# Refining a nanobody against a DUF1508 protein

The surface this nanobody covers is formed by two helices and the neighbouring strands of a DUF1508 domain-containing protein from Euzebyella marina. It mixes hydrophobic side chains with polar and charged ones. Every structure and binding outcome here is computed, and none is measured.

Target sequence: MCIFYQKLLVLDTLKNQEGEFQFLIKAKSGQILLESSFFATEENLNRAISHLTNSDLGTNDFERKTSHDGQFFFRFNEDNGTELAKSQLYDSEMGMENGIKNLISRINELKDENSL

Starting nanobody: QVQLQESGGGLVQAGGSLRLSCAASGSISSNDSMGWYRQAPGKQRELVAVIIIGNPLYADSVKGRFTISRDNAKNTVYLQMDSLRPEDTAVYYCNANSFFGDGASYWGQGTQVTVSS

Predicted complex (target, then binder):
């Protein structure tokens, strides 16, 4: 009998009713740190994940934005400026900056699993 | 560089089962994607199943009949194929995406699955 392990995944992948693909990156708490755009094909989903994970990410790799309601969020973009993913809304700049740091830490944890 | 070797293909009667294996050699993270595509003659290659950071995705046509699993210690992905139909006849290709290495997509040479009626 296999033990079915349902644990909180760092990265969830989803398919909507139109057959489009999306990925989410989550904090250990389950809070969504990053929500991707929708991709028509699994190949495009994989390319977007690779762009995010194969980058040597620093806090300057994210575009900081303010909503029309005065809340804060950040985006991760393609080199041509096309949005690949965005964060939830934050009530403060400090919250947003901590969100960026938490996101980078989560991605780096995935990178480090094979070196243990 | 990642090299992928499929095994487990063959001839089976409709309603039968097969289990495909794909062993990865080279530098691949347990969090990289591994999965299966298939291609019937004259058709485009299509997704069958993939595991992305432990999260399985299935094509609608195989959901409930096929089960993907991965043994990270062996860098091996499996496809358990049950309730096989003649429409499942295809060359099945292993695929890996090196998200945490060179960012490249890797493909095996393929294994033939033939389902007779």
């Amino acid at each position: 009998m296999c033990i079915f392990y349902q644990k909180l995944l760092v990265l969830d992948t989803l398919k909507n009713q139109e057959g489009e693909f999306q990925f989410l990156i989550k904090a250990k708490s389950g809070q969504i740190l990053l929500e991707s755009s929708f991709f028509a094909t699994e190949e495009n989903l994989n390319r977007a994940i690779s762009h995010l994970t194969n980058s040597d990410l620093g806090t300057n790799d994210f575009e900081r934005k303010t909503s029309h309601d005065g809340q804060f969020f950040f985006r991760f973009n393609e080199d041509n400026g096309t949005e690949l993913a965005k964060s939830q809304l934050y009530d403060s700049e400090m919250g947003m900056e901590n969100g960026i740091k938490n996101l980078i830490s989560r991605i780096n944890e995935l990178k480090d699993e094979n070196s243990l | 560089q990642v090299q992928l070797q499929e095994s487990g293909g063959g001839l089976v009667q409709a309603g039968g089962s097969l289990r495909l294996s794909c062993a990865a050699s080279g530098s691949i993270s347990s969090n990289d994607s591994m999965g299966w595509y298939r291609q019937a003659p004259g058709k485009q290659r299509e997704l069958v199943a993939v595991i992305i950071i432990g999260n399985p995705l299935y094509a609608d046509s195989v959901k409930g009949r096929f089960t993907i699993s991965r043994d990270n210690a062996k860098n091996t992905v499996y496809l358990q194929m049950d309730s096989l139909r003649p429409e499942d006849t295809a060359v099945y290709y292993c695929n890996a995406n090196s998200f945490f290495g060179d960012g490249a997509s890797y493909w095996g040479q393929g294994t033939q699955v033939t389902v007779s009626s």

Numbering runs sequentially along each chain, without an antibody scheme. CDR1, CDR2 and CDR3 are the nanobody's binding loops. Each step makes replacements in the baseline, the best design so far, and is judged against it.

## Step 1: Position 52

The replacement is I to R at position 52 in CDR2, where isoleucine rests against target T13.

Predicted binding is weaker, so the baseline stands. The variant has no reliable pose, but a long, charged side chain probably suits this spot less than a compact hydrophobic one.

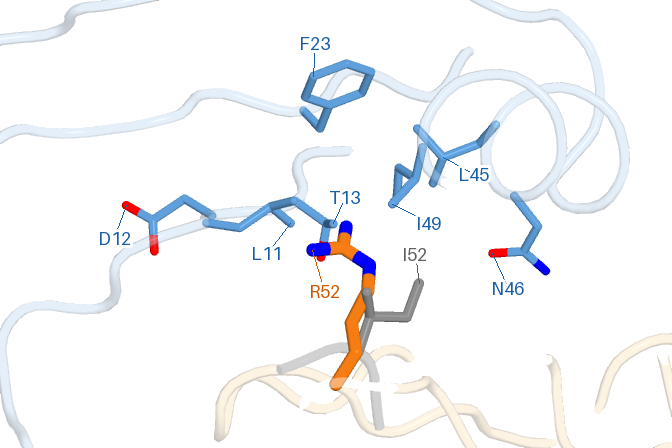
I to R at position 52, overlaid on the baseline pose near target T13, with the old side chain gray, the new one orange and target residues blue. In every panel, a dashed line is a polar contact in that particular model; only those that persist from model to model count as bonds in the text.

## Step 2: Position 102

In CDR3, the aspartate that grazes target N54 changes: D to L at position 102.

This is predicted to be deleterious and is dropped. No dependable pose emerges, and so faint an original contact explains little.

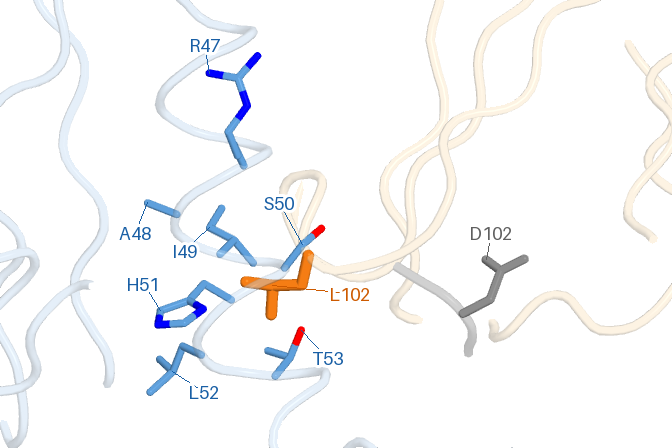
D to L at position 102, overlaid on the baseline pose near target S50 and T53.

## Step 3: Positions 50, 99 and 103

This step combines V to I at position 50, F to I at position 99 and G to E at position 103. Binder V50, in CDR2, brushes target E42. In CDR3, F99 lies against target N46, I49 and S50, its backbone hydrogen bonding to T53, while G103 skims target S50 and N54.

The modelled interaction gets weaker, and the set is discarded. Its placement is uncertain. Losing the broad aromatic ring could matter, but the replacements cannot be judged separately.

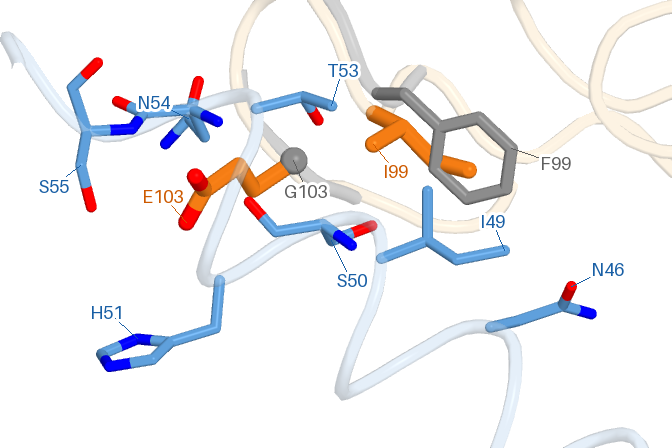
F to I at position 99 and G to E at position 103, overlaid on the baseline pose near target I49, S50 and N54.

## Step 4: Positions 50, 54 and 102

Here the replacements are V to A at position 50, G to A at position 54 and D to Q at position 102. Binder V50 and D102 lightly touch target E42 and N54, respectively, and G54 in CDR2 has no consistent partner.

The variant is predicted to bind more weakly and is set aside. It lacks a trustworthy pose, and these marginal contacts point to no particular cause.

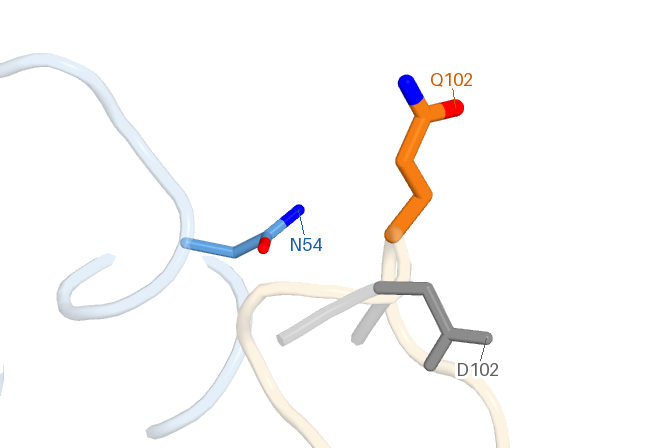
D to Q at position 102, overlaid on the baseline pose beside target N54.

## Step 5: Position 29

CDR1 receives S to R at position 29. The serine sits against target N114 and hydrogen bonds to it.

The replacement is predicted to be harmful, so serine stays. Although the new arrangement is unresolved, arginine may be too long to reproduce that close polar contact.

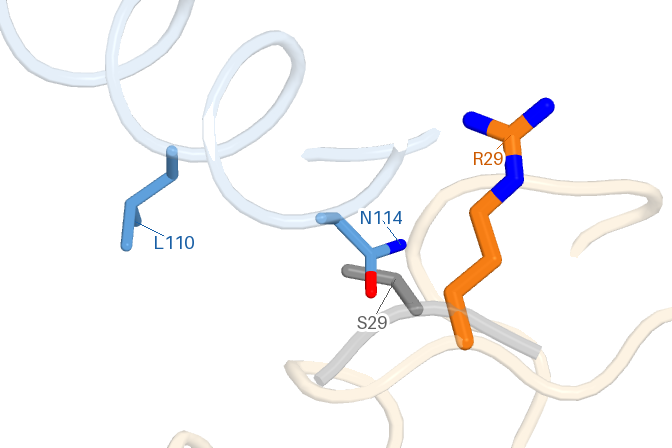
S to R at position 29, with target L110 and N114.

## Step 6: Position 97

The CDR3 asparagine lying against target N46 is changed, N to S at position 97.

Predicted binding is weaker, and asparagine remains. No firm pose is available, but the smaller serine plausibly offers that target residue too little surface.

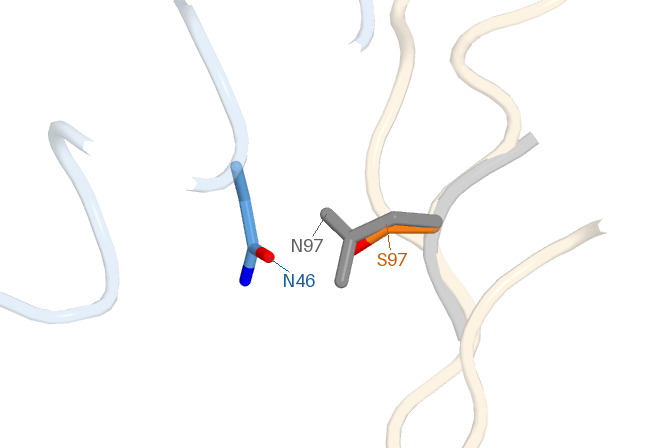
N to S at position 97, overlaid on the baseline pose beside target N46.

## Step 7: Positions 31, 50 and 57

N to F at position 31 accompanies V to I at position 50 and L to I at position 57. Binder N31, in CDR1, grazes target L110 and E113. In CDR2, V50 brushes target E42, and L57 leans on target T13 and F21.

Together they are predicted to be deleterious, and none is kept. Without a reliable pose, the cause stays open, though even exchanging leucine for its isomer moves a branch and can disturb packing.

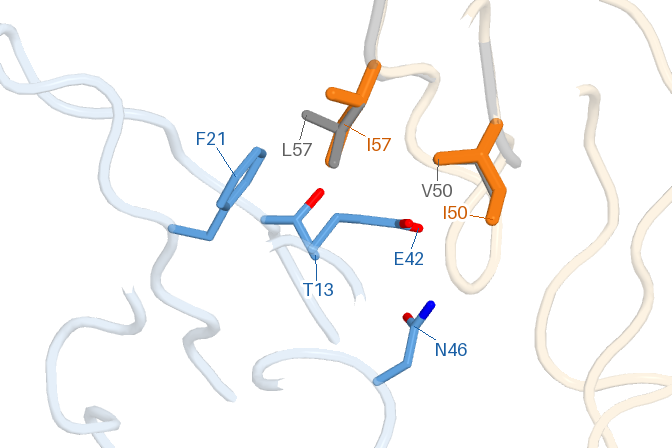
L to I at position 57 and V to I at position 50, overlaid on the baseline pose near target T13, F21 and E42.

## Step 8: Positions 53, 97 and 101

This variant carries I to Y at position 53, N to S at position 97 and G to S at position 101. Binder I53, in CDR2, contacts target L11. In CDR3, N97 meets target N46, and G101 just reaches target N54.

The modelled interaction gets weaker, leaving the baseline unchanged, and the pose is doubtful. Serine at position 97 was already unfavourable alone, so this says little about the tyrosine.

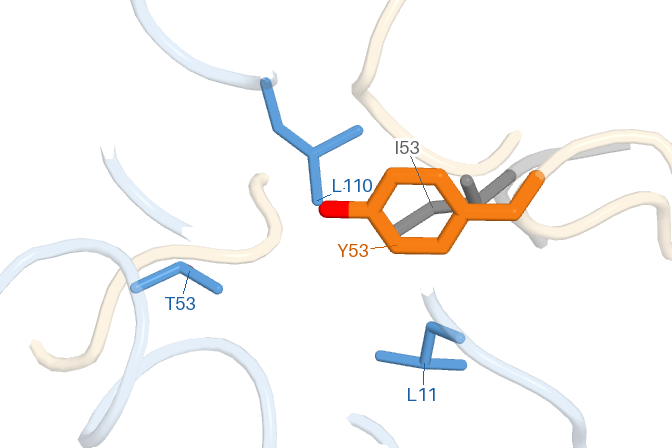
I to Y at position 53, overlaid on the baseline pose near target L11 and L110.

## Step 9: Position 99

F to Q at position 99 alters the ring spread across target N46, I49 and S50.

This variant is predicted to bind more weakly and goes no further. It cannot be placed with confidence, but flexible, polar glutamine probably covers the helix less well than a flat hydrophobic ring.

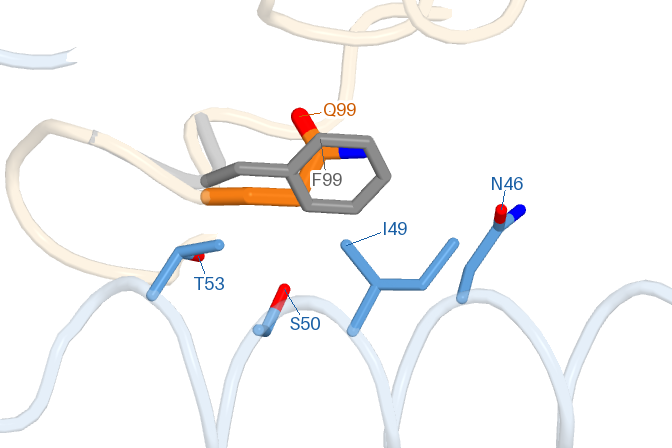
F to Q at position 99, overlaid on the baseline pose near target N46, I49 and S50.

## Step 10: Position 30

In CDR1, S to R at position 30 replaces a serine in faint contact with target N114.

Predicted binding is stronger, and this becomes the baseline. The backbones of binder R30 and N31 now hydrogen bond to target N114, and binder S29 bonds to that residue's backbone. Since these bonds do not use the arginine side chain, the benefit may come from how the loop settles.

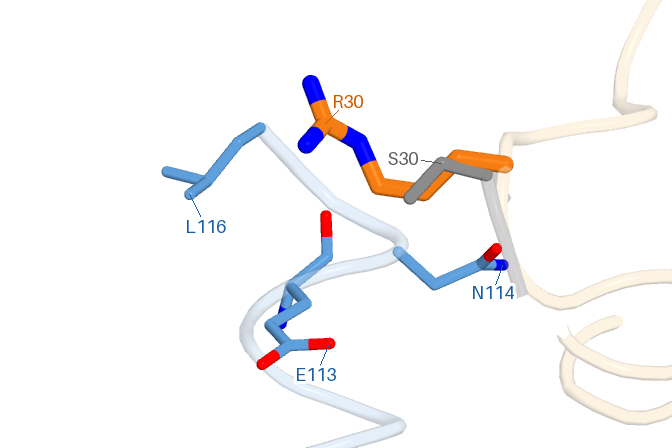
S to R at position 30, with target E113, N114 and L116.

## Step 11: Position 97

N to G at position 97 removes the side chain resting on target N46.

The replacement is predicted to be strongly deleterious and is rejected. No convincing pose results. As with serine, lost packing is a likely cause, and glycine may also loosen CDR3.

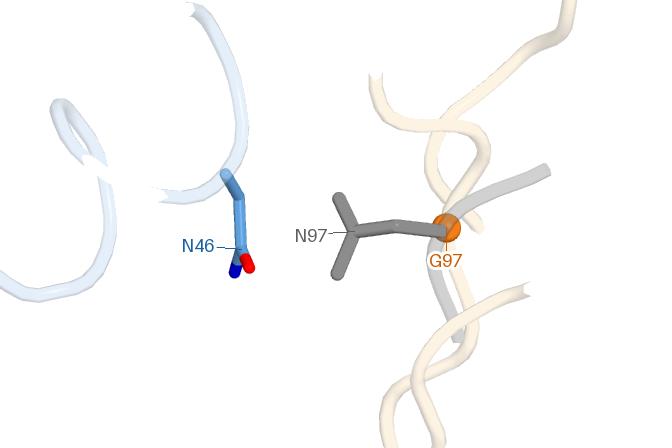
N to G at position 97, overlaid on the baseline pose beside target N46.

## Step 12: Position 53

The replacement is I to F at position 53, where isoleucine now touches target L11 and L110.

It is predicted to be beneficial and joins the baseline. The ring contacts target L11, D12, T13 and I49, and probably fills the space between strand and helix better.

Elsewhere, binder N31 meets target L11, and the backbones of binder F99 and F100 hydrogen bond to target N54 and N114, respectively. Binder S29 loses its bond to the target N114 backbone, and N31 loses bonds to target E113 and the L110 backbone.

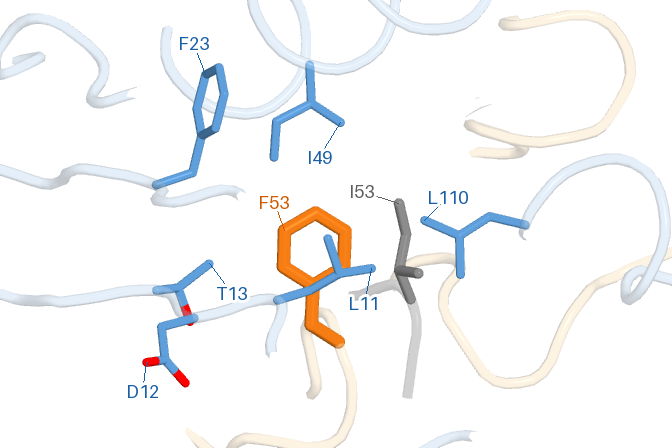
I to F at position 53, with target L11, D12, T13 and I49.

## Step 13: Position 100

CDR3 takes F to L at position 100. This ring contacts target L11, T53, L110, K111 and N114, and its backbone bonds to the last of these.

Predicted binding is much weaker, so phenylalanine stays. The variant's pose is uncertain, but leucine, though hydrophobic, is probably too small to span both helices.

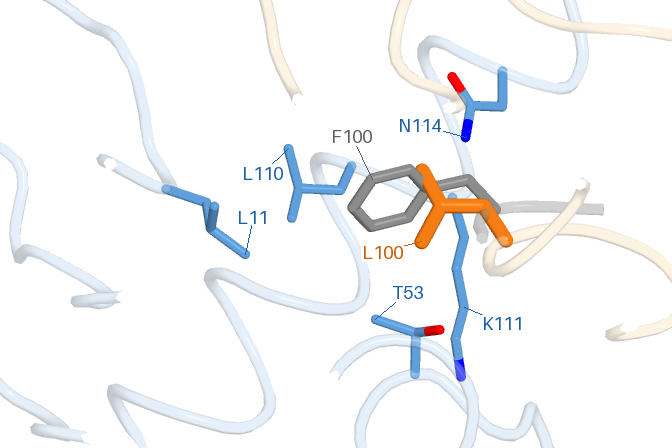
F to L at position 100, with target L11, T53, L110, K111 and N114.

## Step 14: Positions 27, 58 and 97

This step brings S to T at position 27, Y to K at position 58 and N to T at position 97. Binder S27, in CDR1, grazes target N114, Y58 in CDR2 brushes target K15, and N97 rests on target N46.

The modelled interaction gets stronger, and all three enter the baseline. Binder T27 lies against target L116, the K58 backbone hydrogen bonds to target K15, and T97 both packs against and hydrogen bonds to target N46. Threonine's methyl group may supply packing that serine lacks, but no replacement can take the credit alone.

Binder S29 and N31 also gain hydrogen bonds to target N114. N31 shifts its packing there from target L11, while binder F53 leaves target D12 and T13.

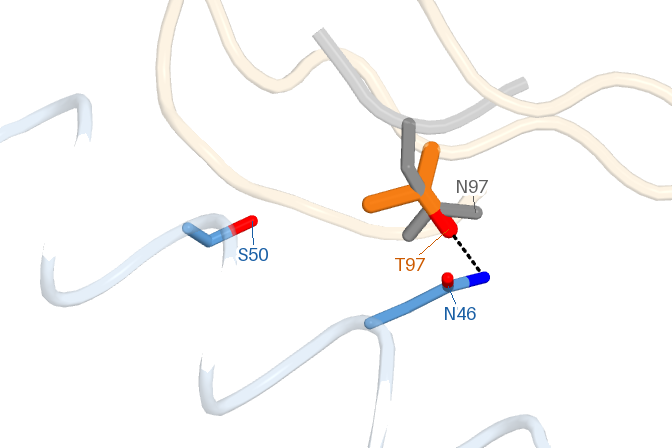
N to T at position 97, with target N46 and S50.

## Step 15: Position 53

F to S at position 53 changes the ring now seated against target L11 and L110.

This is predicted to be very harmful and is not kept. Serine only skims target L9 and L11, and binder S33 loses its hydrogen bond to target N46. A small polar group probably leaves this hydrophobic patch unfilled.

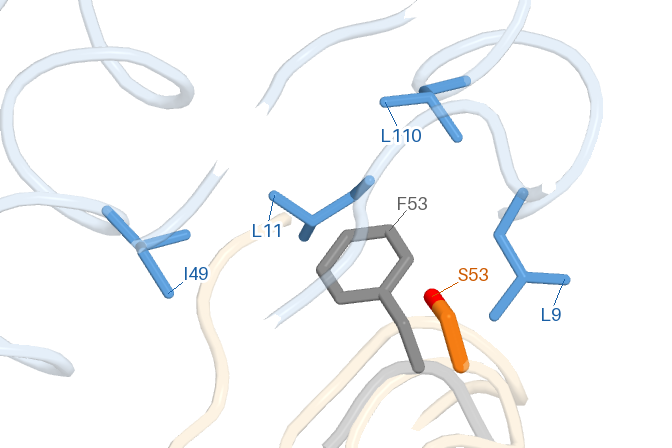
F to S at position 53, with target L9, L11 and L110.

## Step 16: Positions 27, 97 and 100

T to Y at position 27 comes with T to N at position 97 and F to Y at position 100. Binder T27 touches target L116, T97 bonds to target N46, and F100 contacts target T53, L110, K111 and N114.

The variant is predicted to bind far more weakly, and the baseline holds. No dependable pose emerges. Crowding by either tyrosine or loss of the threonine's hydrogen bond could contribute.

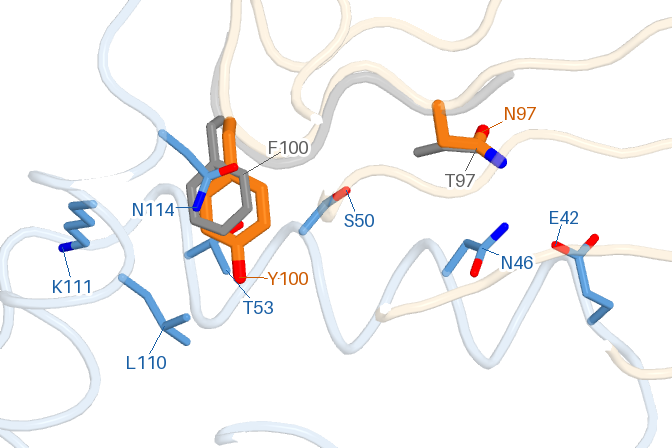
F to Y at position 100 and T to N at position 97, overlaid on the baseline pose near target N46, T53 and L110.

## Step 17: Position 29

S to P at position 29 replaces the serine that touches and hydrogen bonds to target N114.

The modelled interaction gets much weaker, so serine is retained. The pose is unreliable, but proline has neither a hydroxyl nor a backbone NH and may distort CDR1.

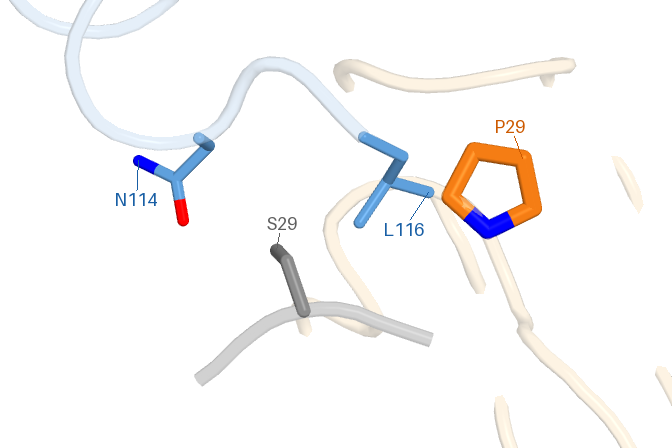
S to P at position 29, overlaid on the baseline pose near target N114 and L116.

## Step 18: Position 53

With F to L at position 53, an aliphatic side chain replaces the ring against target L11 and L110.

Predicted binding is weaker, and phenylalanine stays. Leucine keeps target L11 but misses L110, and framework D60 loses its salt bridge to target K15. Alongside isoleucine and serine, this suggests that the site rewards size as well as hydrophobicity.

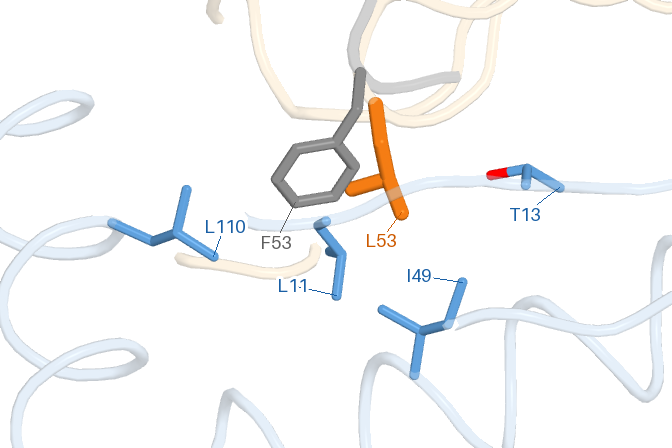
F to L at position 53, with target L11 and L110.

## The resulting design

The best design comes from step 14 and carries T27, R30, F53, K58 and T97. It is predicted to bind much more tightly than the starting nanobody, with moderate confidence in the modelled interface.

Final nanobody: QVQLQESGGGLVQAGGSLRLSCAASGTISRNDSMGWYRQAPGKQRELVAVIIFGNPLKADSVKGRFTISRDNAKNTVYLQMDSLRPEDTAVYYCNATSFFGDGASYWGQGTQVTVSS

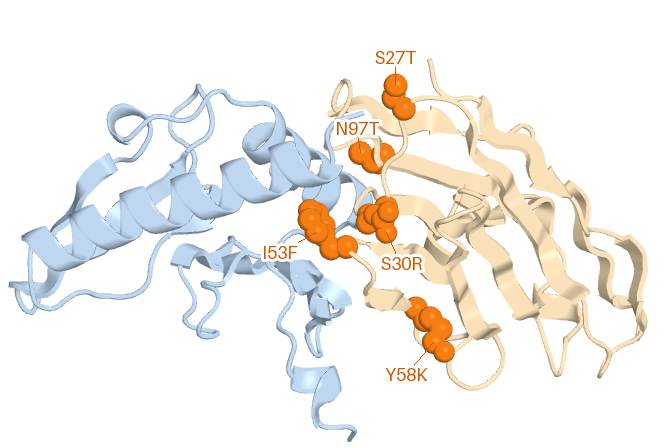
The whole final complex, with the target pale blue, the binder pale orange and side chains that differ from the start as orange spheres.

## What this target wants

The predictions favor phenylalanine at three binder positions: 53 against target L11 and L110, 99 along target N46, I49 and S50, and 100 between target T53 and the helix bearing L110. Compact hydrophobic residues, binder I52 and L57, cover target T13 and its surroundings.

Around this core, the models favor small polar partners. Binder S29 and N31 hydrogen bond to target N114, and T97 to target N46, although the threonine was tested only in combination. Arginine is favored at position 30, perhaps indirectly. Binder S33 and Y37 bond to target E42, and D60 pairs with target K15, but these positions were never varied.

The predictions argue against shrinking the aromatic side chains, placing serine or glycine at position 97, putting arginine at position 52, or using arginine or proline at position 29.